# Fitting a minibinder to a bacterial tube protein

The target is a bacterial protein containing the N-terminal domain of a contractile injection system tube protein. The site combines a face of β-strands with neighbouring loops, and the binder is a 75-residue miniprotein.

Target sequence: MGIELAMARPPRCVLVNVTSGASIECLFNPTQLSEKVQVHWNRLVVPGLSHHVLQFQSTGNRQFASVEFYADRVFAREQPDAPDILEFRAFLRALTVPPAGTDGVVDTAPPRVLVLWPGVVTVEAVVTSVEFQYRQLALDGGVLVYAASVSFEEILDARVTRNALSEAG

Starting binder: QPIEFGDDGDTPYLRFGGKRYPYPPELWIRYLARVLAVVRRAKKAADLSREERAEIRRLEREFIRELREEARRAQ

Structure prediction before any mutation:
């Protein structure tokens, strides 16, 4: 039997390690989200033409650059059900390295992440970088506050062929 | 329309279309559990099938619909 009290804090963006099935809720939702798609065109110079001819080359996957997850140990300890900031850091680090395989065989790629932020973005992606900026340390050298900047690139459905992406119109 | 989550010091809420609604935590927990079940049933390590991705998208749409219905009842 659970108690009828409301949740101590609102739901936040959840990251799911697709390989392990483990999940973690961020402590603070990112305050902004930038998404980018790069489209590559070859520019052809044709003598006598007043402009360049553009030849479509490719469209890249959606990229989300430097999504900032702020972590504060004091705040986390004051919230029921909030993850420890070092646990969150370890979760992010696990997304940058291949997991250990069963029977000692190492997987060849880092885990994919499923980002669950309903109404904003829900995507399956690979992490392309993680940067930790430690903003406050305790006198004993423990970490109190950091910002984690995470970049990730969406994974497209394998059934979407290069022909479907490269054909104009 | 974007959905924003927050609190006013005591009570969690969601904001949708400029209005605040009570946040029903059981809907969030159910949504998350369903998505995690899809991930954990995946047959391929580190890969979701087309059908699994579609199911996750369907679960998101269902969750959003349930939130909107709950917000309408609260009016």
């Amino acid at each position: 039997m659970g108690i009828e009290l409301a949740m101590a804090r609102p739901p936040r963006c959840v990251l799911v390690n697709v390989t392990s099935g483990a999940s973690i809720e961020c402590l603070f939702n990112p305050t902004q989200l930038s998404e980018k798609v790069q489209v590559h065109w070859n520019r052809l110079v044709v003598p006598g033409l007043s402009h360049h001819v553009l030849q479509f080359q490719s469209t890249g996957n959606r990229q989300f650059a430097s999504v900032e997850f702020y972590a504060d140990r004091v705040f986390a300890r004051e919230q029921p059900d909030a993850p420890d900031i070092l646990e969150f850091r370890a979760f992010l680090r696990a997304l940058t390295v291949p997991p250990a395989g069963t029977d000692g065989v190492v997987d060849t790629a880092p885990p994919r992440v499923l980002v669950l932020w309903p109404g904003v973005v829900t995507v399956e992606a690979v992490v392309t970088s993680v940067e930790f900026q430690y903003r406050q340390l305790a006198l004993d050298g423990g970490v109190l506050v950091y910002a984690a900047s995470v970049s990730f690139e969406e994974i497209l459905d394998a059934r979407v062929t290069r022909n479907a992406l490269s054909e104009a119109g | 329309q974007p959905i924003e989550f927050g609190d006013d010091g005591d009570t969690p809420y969601l904001r949708f279309g400029g209005k605040r609604y009570p946040y029903p935590p059981e809907l969030w927990i159910r949504y998350l559990a369903r998505v995690l079940a899809v991930v954990r049933r995946a047959k391929k390590a580190a890969d979701l099938s087309r059908e699994e991705r579609a199911e996750i998208r369907r679960l998101e749409r269902e969750f959003i619909r349930e939130l909107r219905e709950e917000a309408r009842r609260a009016q």

The target's strands present nonpolar V14, V16, L114 and L116 along with polar T122 and E124. Its loops supply P10, P11 and P118, and the charges of R112 and D157.

All structures and binding effects here are computed, and none is measured. Each step mutates the template, meaning the best design so far.

## The patch around target P118

Problem: Binder E60, in the second helix, touches target P118 and hydrogen-bonds to T122, while binder Q1 makes no lasting contact. What does Q1S/E60F do?

Solution: It is predicted to weaken binding greatly, and the template stays. The variant cannot be placed reliably on the target. Phenylalanine's inability to keep the hydrogen bond is a likely cause, though the two mutations are not separated.

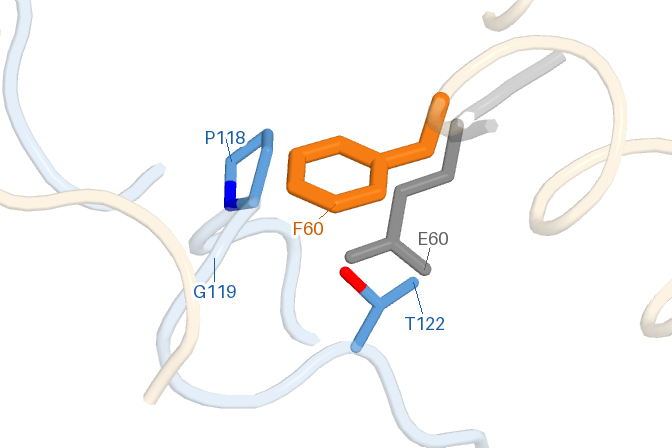
E60F is overlaid on the template's pose, with the old side chain gray, the new one orange, and target P118, G119 and T122 blue. Only one of the repeated predictions is pictured each time, with dashes for its possible hydrogen bonds; the text follows the consensus of the predictions, so the two can differ.

Problem: Binder D7, on the first strand, meets target P10. In the first helix, Y31 touches target P118 and L32 touches target V14. How does D7E/Y31Q/L32P fare?

Solution: It scores below the template and is dropped. No trustworthy complex emerges. Proline is a natural suspect, since it lacks the backbone NH that a helix needs, but the other mutations may contribute.

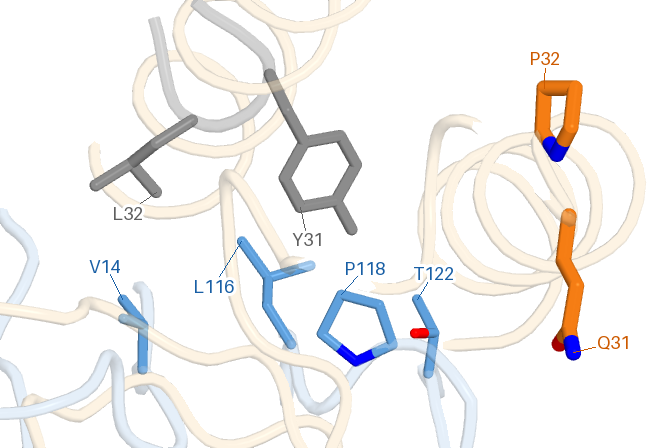
Y31Q and L32P are overlaid on the template's pose near target V14, L116, P118 and T122.

Problem: W28, in the binder's first helix, lies against target P11 and P118, and D47, in the loop between the helices, forms a salt bridge with target R112. What follows from W28L/D47N?

Solution: Predicted binding is much weaker, so neither mutation is kept. The binder's placement becomes uncertain. Proline rings stack well on a broad aromatic face, which leucine lacks, although losing the charge at 47 could also matter.

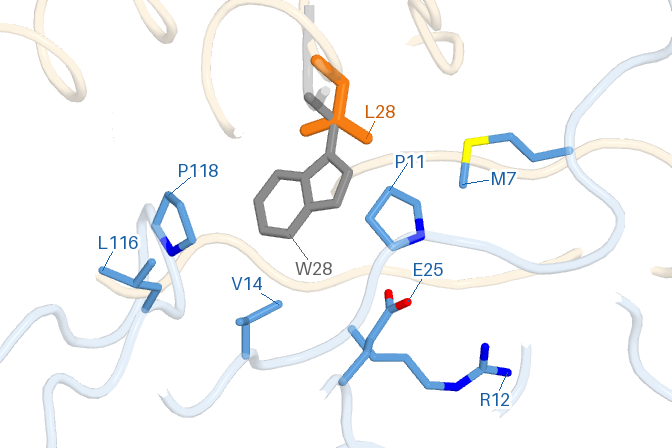
W28L is shown on the template's pose with target M7, P11, R12, V14, E25, L116 and P118.

Problem: Binder I64, in the second helix, rests against target P118. What should we expect of I64Y?

Solution: This step is predicted to strengthen binding and gives the new template. Y64 hydrogen-bonds to the backbone of target G119. Binder F5 also reaches G119 and binder I56 meets target L114, while Y31 loses its contact with P118. The gain probably reflects tyrosine's ability to extend a hydroxyl to exposed loop backbone.

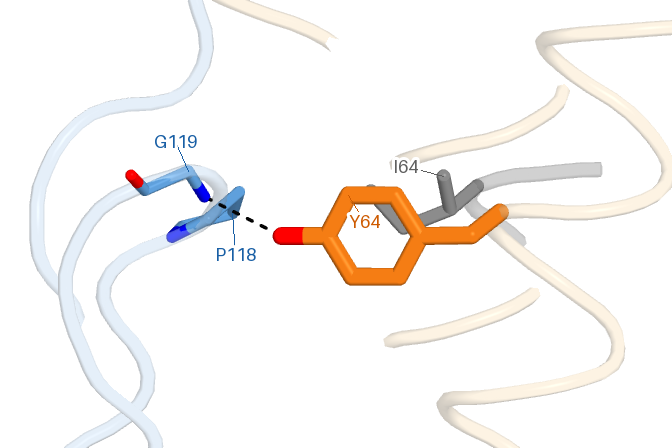
I64Y appears beside target P118 and G119.

## The edge near target R112 and S20

Problem: Binder D47 still pairs with target R112, and F63, in the second helix, only grazes target P118. Where does D47R/F63W land?

Solution: It scores above the template, and both mutations carry forward. W63 settles against P118, and R47 lies against R112 despite their like charges. Binder L48 gains contacts with target L114 and E124, including a backbone hydrogen bond to the latter, while binder V39, R40 and I56 lose contacts. The larger ring, a reseated loop or both may explain the gain.

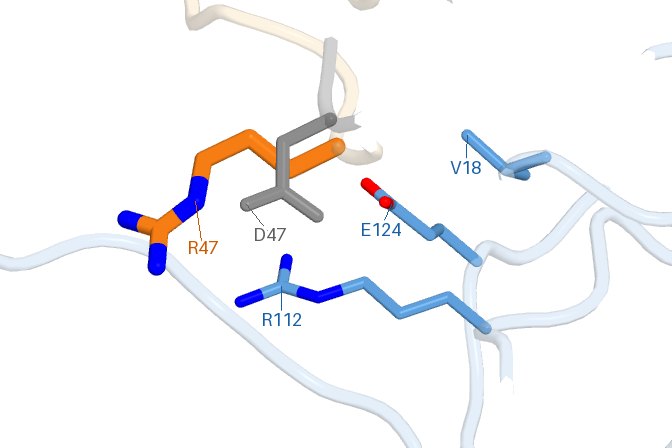
D47R is drawn with target V18, R112 and E124.

Problem: A46, in the binder's loop, lightly brushes target V18, T19 and R112. What happens when A46G removes its methyl group?

Solution: The variant scores about level with the template, which stays. Glycine keeps the same faint contacts, although binder R53 loses its salt bridge to target D157. The methyl apparently contributes little.

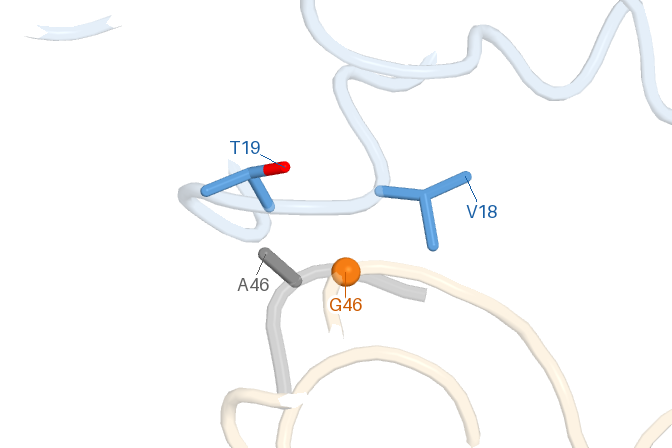
A46G sits beside target V18 and T19.

Problem: Binder K43, late in the first helix, touches target S20. Binder R47 lies against target R112, and Y64 bonds to target G119. What is the effect of K43S/R47D/Y64K?

Solution: Together they are predicted to weaken binding sharply, and they are discarded. There is no dependable bound structure to inspect. Aspartate at 47 appeared in earlier templates, so suspicion leans toward the shortened side chain at 43 or the lost tyrosine, without clearing any of the three.

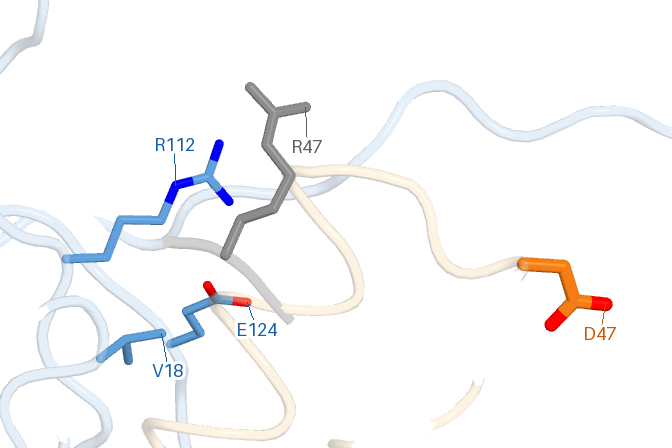
R47D is laid onto the template's pose near target V18, R112 and E124.

Problem: Now take binder K43 alone, with its contact to target S20. What comes of K43R, which preserves the charge?

Solution: It scores far below the template, so lysine stays. The variant has no reliable placement, leaving no contacts to explain the drop. Perhaps the broad guanidinium group fits this target loop poorly. Positive charge alone does not seem sufficient.

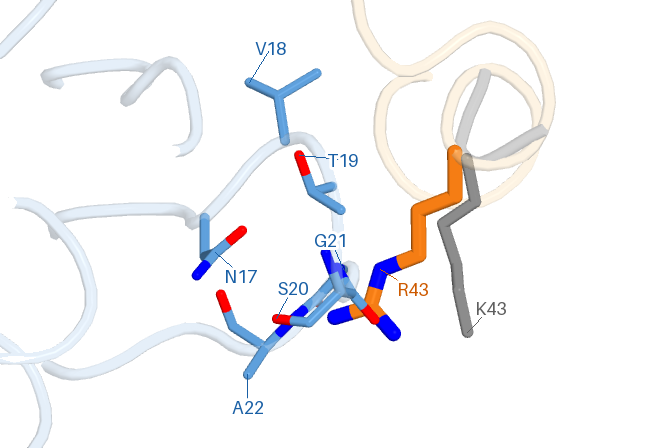
K43R is overlaid on the template's pose alongside target residues N17 through A22.

## Around target P10 and T122

Problem: Binder D7 touches target P10, and A46 skims target V18, T19 and R112. In the second helix, R57 bonds to the backbone of target T122 and sits near target R62. How does D7Q/A46G/R57H compare?

Solution: The combination is predicted to strengthen binding and becomes the template. Q7 and G46 keep their predecessors' contacts, H57 rests against target T122 and E167, and binder P12 leaves target R9. Since A46G alone changed little, the other mutations are likelier contributors, possibly through reduced repulsion from R62.

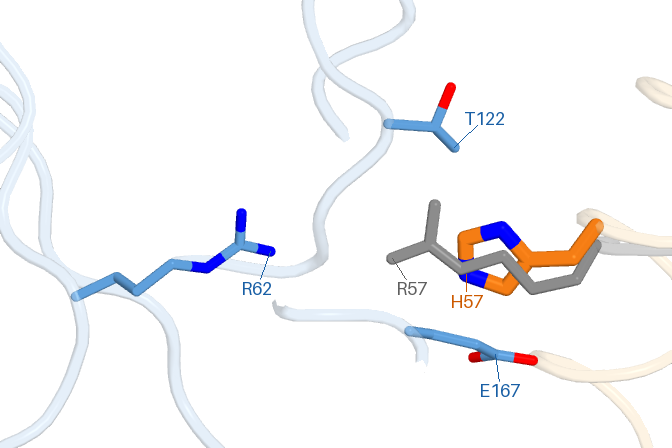
R57H is shown with target R62, T122 and E167.

Problem: Binder H57 now touches target T122 and E167. What does H57K do?

Solution: Predicted binding is essentially unchanged, and histidine is retained. K57 trades those contacts for a hydrogen bond to the T122 backbone, suggesting that the two arrangements serve about equally.

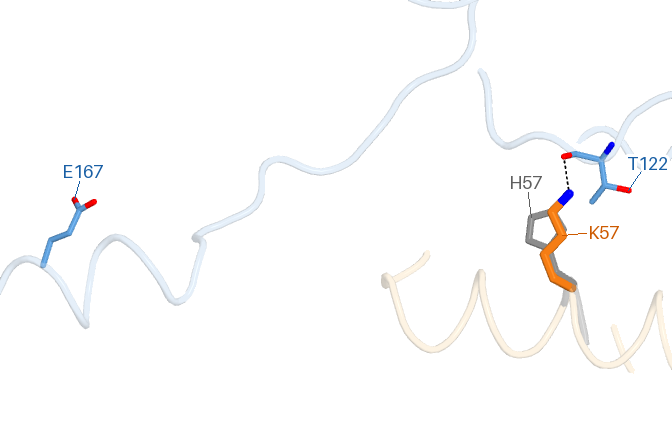
H57K appears next to target T122 and E167.

Problem: P12, on the binder's second strand, touches target A8 and P10. Binder H57 meets target T122 and E167, and E60 bonds to T122. What about P12N/H57R/E60D?

Solution: This variant scores below the template and is set aside. N12 keeps the P10 contact and bonds to the A8 backbone, D60 still bonds to T122, and binder Y64 settles against target G119. However, R57 finds no stable partner, binder L48 loses its backbone bond to target E124, and W63 leaves target P11. The shorter acid may shift the helix, but its effect is not isolated.

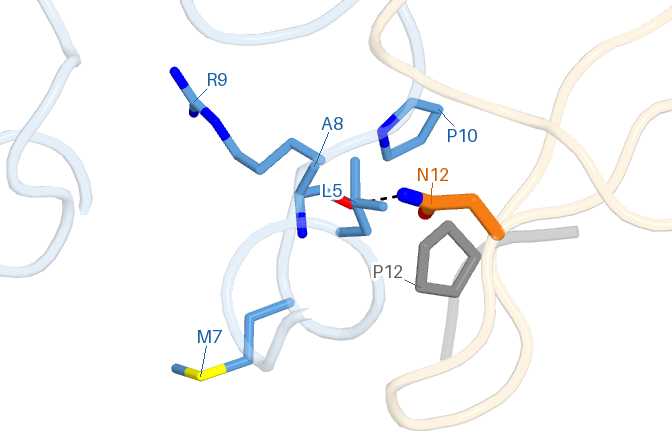
P12N is drawn with target L5, M7, A8, R9 and P10.

## The target's strand face and its border

Problem: Binder Y31 only grazes target L116 and T122. Loop residue L48 nestles among target V18, L114 and E124, with a backbone bond to E124. How does Y31L/L48Y turn out?

Solution: A large weakening of binding is predicted, and the template stands. L31 makes no lasting contact. Y48 still touches V18 and E124 but loses L114 and the backbone bond. Contacts also rearrange along the first helix, where V35 leaves target L116 and L36 leaves target S23. Tyrosine may be too bulky at 48, though removing the ring at 31 could also play a part.

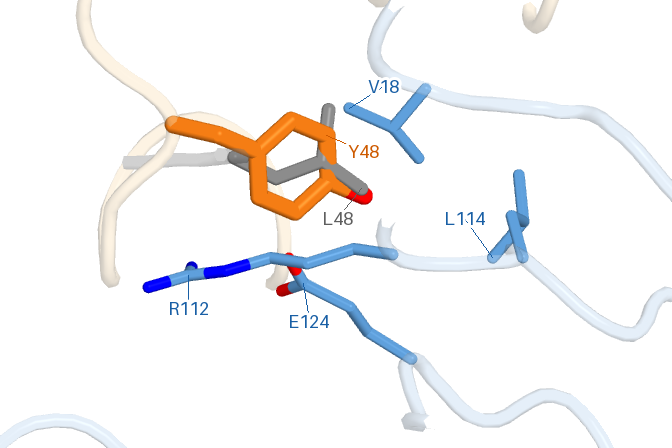
L48Y is shown among target V18, R112, L114 and E124.

Problem: Binder R50, early in the second helix, touches target T161. What does R50T change?

Solution: The two designs score about the same, and R50 stays. Threonine makes only glancing contact with target D157, so the arginine's contact with T161 appears dispensable.

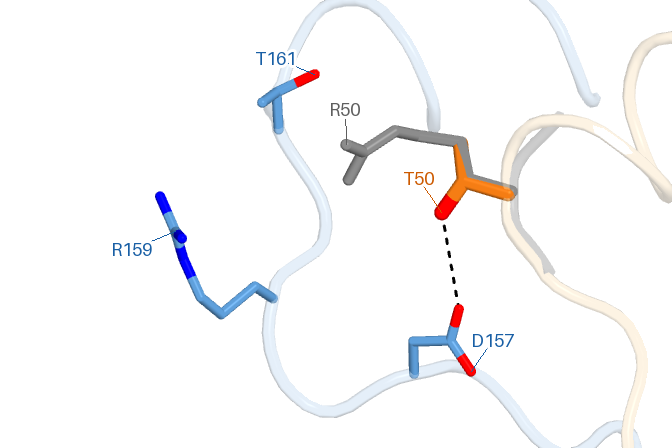
R50T appears with target D157, R159 and T161.

Problem: Binder W28 spans target P11, V14 and P118, and binder L32 also touches V14. What if W28I/L32Y moves the aromatic ring one helical turn along?

Solution: The variant scores far below the template and is dropped. I28 keeps both prolines but loses V14. Y32 touches target V14, L116 and P118 and bonds to the backbone of target R12, while binder Y23 loses target P10. The new contacts may not replace tryptophan's broad face, a reading consistent with the earlier W28L/D47N result.

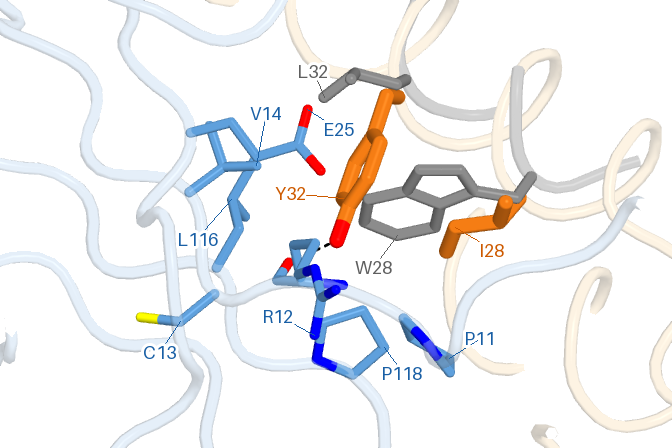
L32Y and W28I are drawn with target P11, R12, C13, V14, E25, L116 and P118.

Problem: In the first helix, binder I29 has no consistent target partner, while L32 covers target V14. What do we expect from I29G/L32D?

Solution: The pair is predicted to weaken binding severely and is not kept. No convincing bound arrangement is found. Aspartate would put a charge against nonpolar valine, and glycine tends to loosen helices, so either could be responsible.

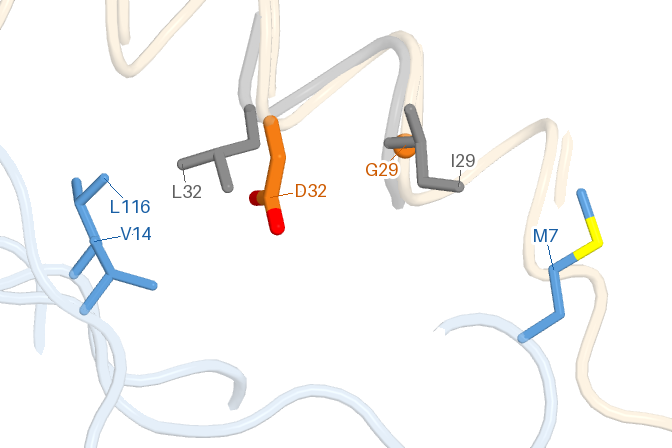
L32D and I29G are overlaid on the template's pose near target M7, V14 and L116.

## Along the binder's second helix

Problem: Binder R53 forms salt bridges with target E124 and D157 but lies near target R112. F16, on the binder's second strand, has no regular target contact. Where does F16I/R53K fall?

Solution: It scores above the template and replaces it. K53 lies against E124, keeps that salt bridge and bonds to the backbone of target I155, with neither the D157 pairing nor the close approach to R112. Lysine may fit this mixture of charges better. I16 remains off the interface, though it could act through the binder's fold.

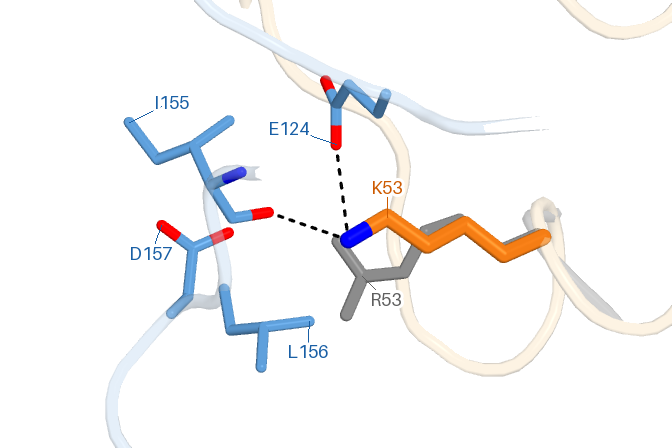
R53K is shown with target E124, I155, L156 and D157.

Problem: Binder Y31 brushes target L116, E60 bonds to target T122, and W63 covers target P11 and P118. What results from Y31I/E60S/W63Y?

Solution: This step is predicted to weaken binding, so the template is unchanged. I31 has no lasting contact, S60 scarcely reaches T122, and Y63 only skims the prolines. Binder Y64 gains packing against target G119, but W28 loses target V14. The smaller side chains probably fall short of their partners, with individual shares unknown.

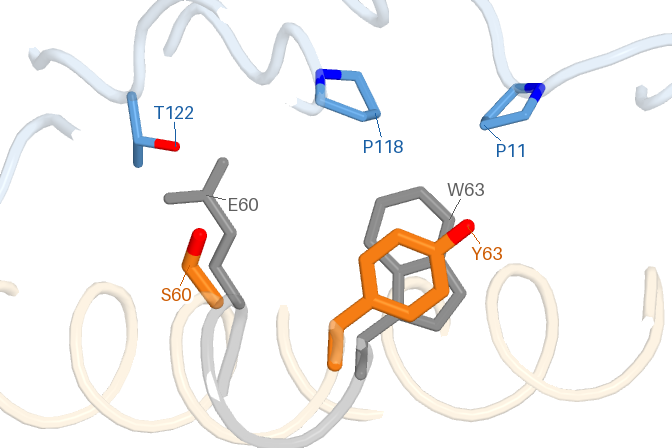
W63Y and E60S appear beside target P11, P118 and T122.

## The whole interface

The best design of the series carries D7Q/F16I/A46G/D47R/R53K/R57H/F63W/I64Y. It scores far above the start, and its interface is predicted with confidence.

Final binder: QPIEFGQDGDTPYLRIGGKRYPYPPELWIRYLARVLAVVRRAKKAGRLSREEKAEIHRLEREWYRELREEARRAQ

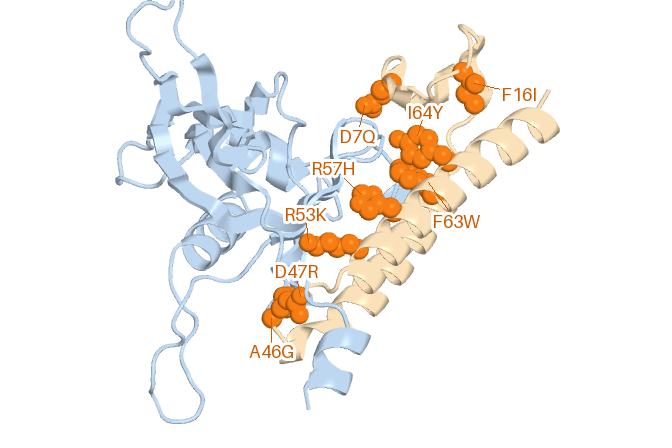
The final complex is shown with the target pale blue, the binder pale orange, and side chains that differ from the start as orange spheres.

What does this target want from a binder? The predictions favor broad aromatic faces against its prolines, especially binder W28 and W63 on target P11 and P118, with F5 and Y23 alongside. Over the nonpolar strand face they favor aliphatic side chains: binder L32, V35, L36 and V39 cover target V14, V16 and L116, and L48 fits beside target V18 and L114.

Around that core, they favor polar groups with suitable reach: binder Y64 to the target's G119 backbone, E60 to T122, K53 to E124, and K43 to the S20 backbone. Binder positions 46, 50 and 57 tolerate the single substitutions tried.

The predictions disfavor arginine at 43. They also disfavor variants with an aliphatic residue at 28, proline, aspartate or tyrosine at 32, tyrosine at 48, or any tested replacement for E60. Those latter warnings come from combined mutations, so the firmest lessons for individual positions are tyrosine over isoleucine at 64 and lysine over arginine at 43.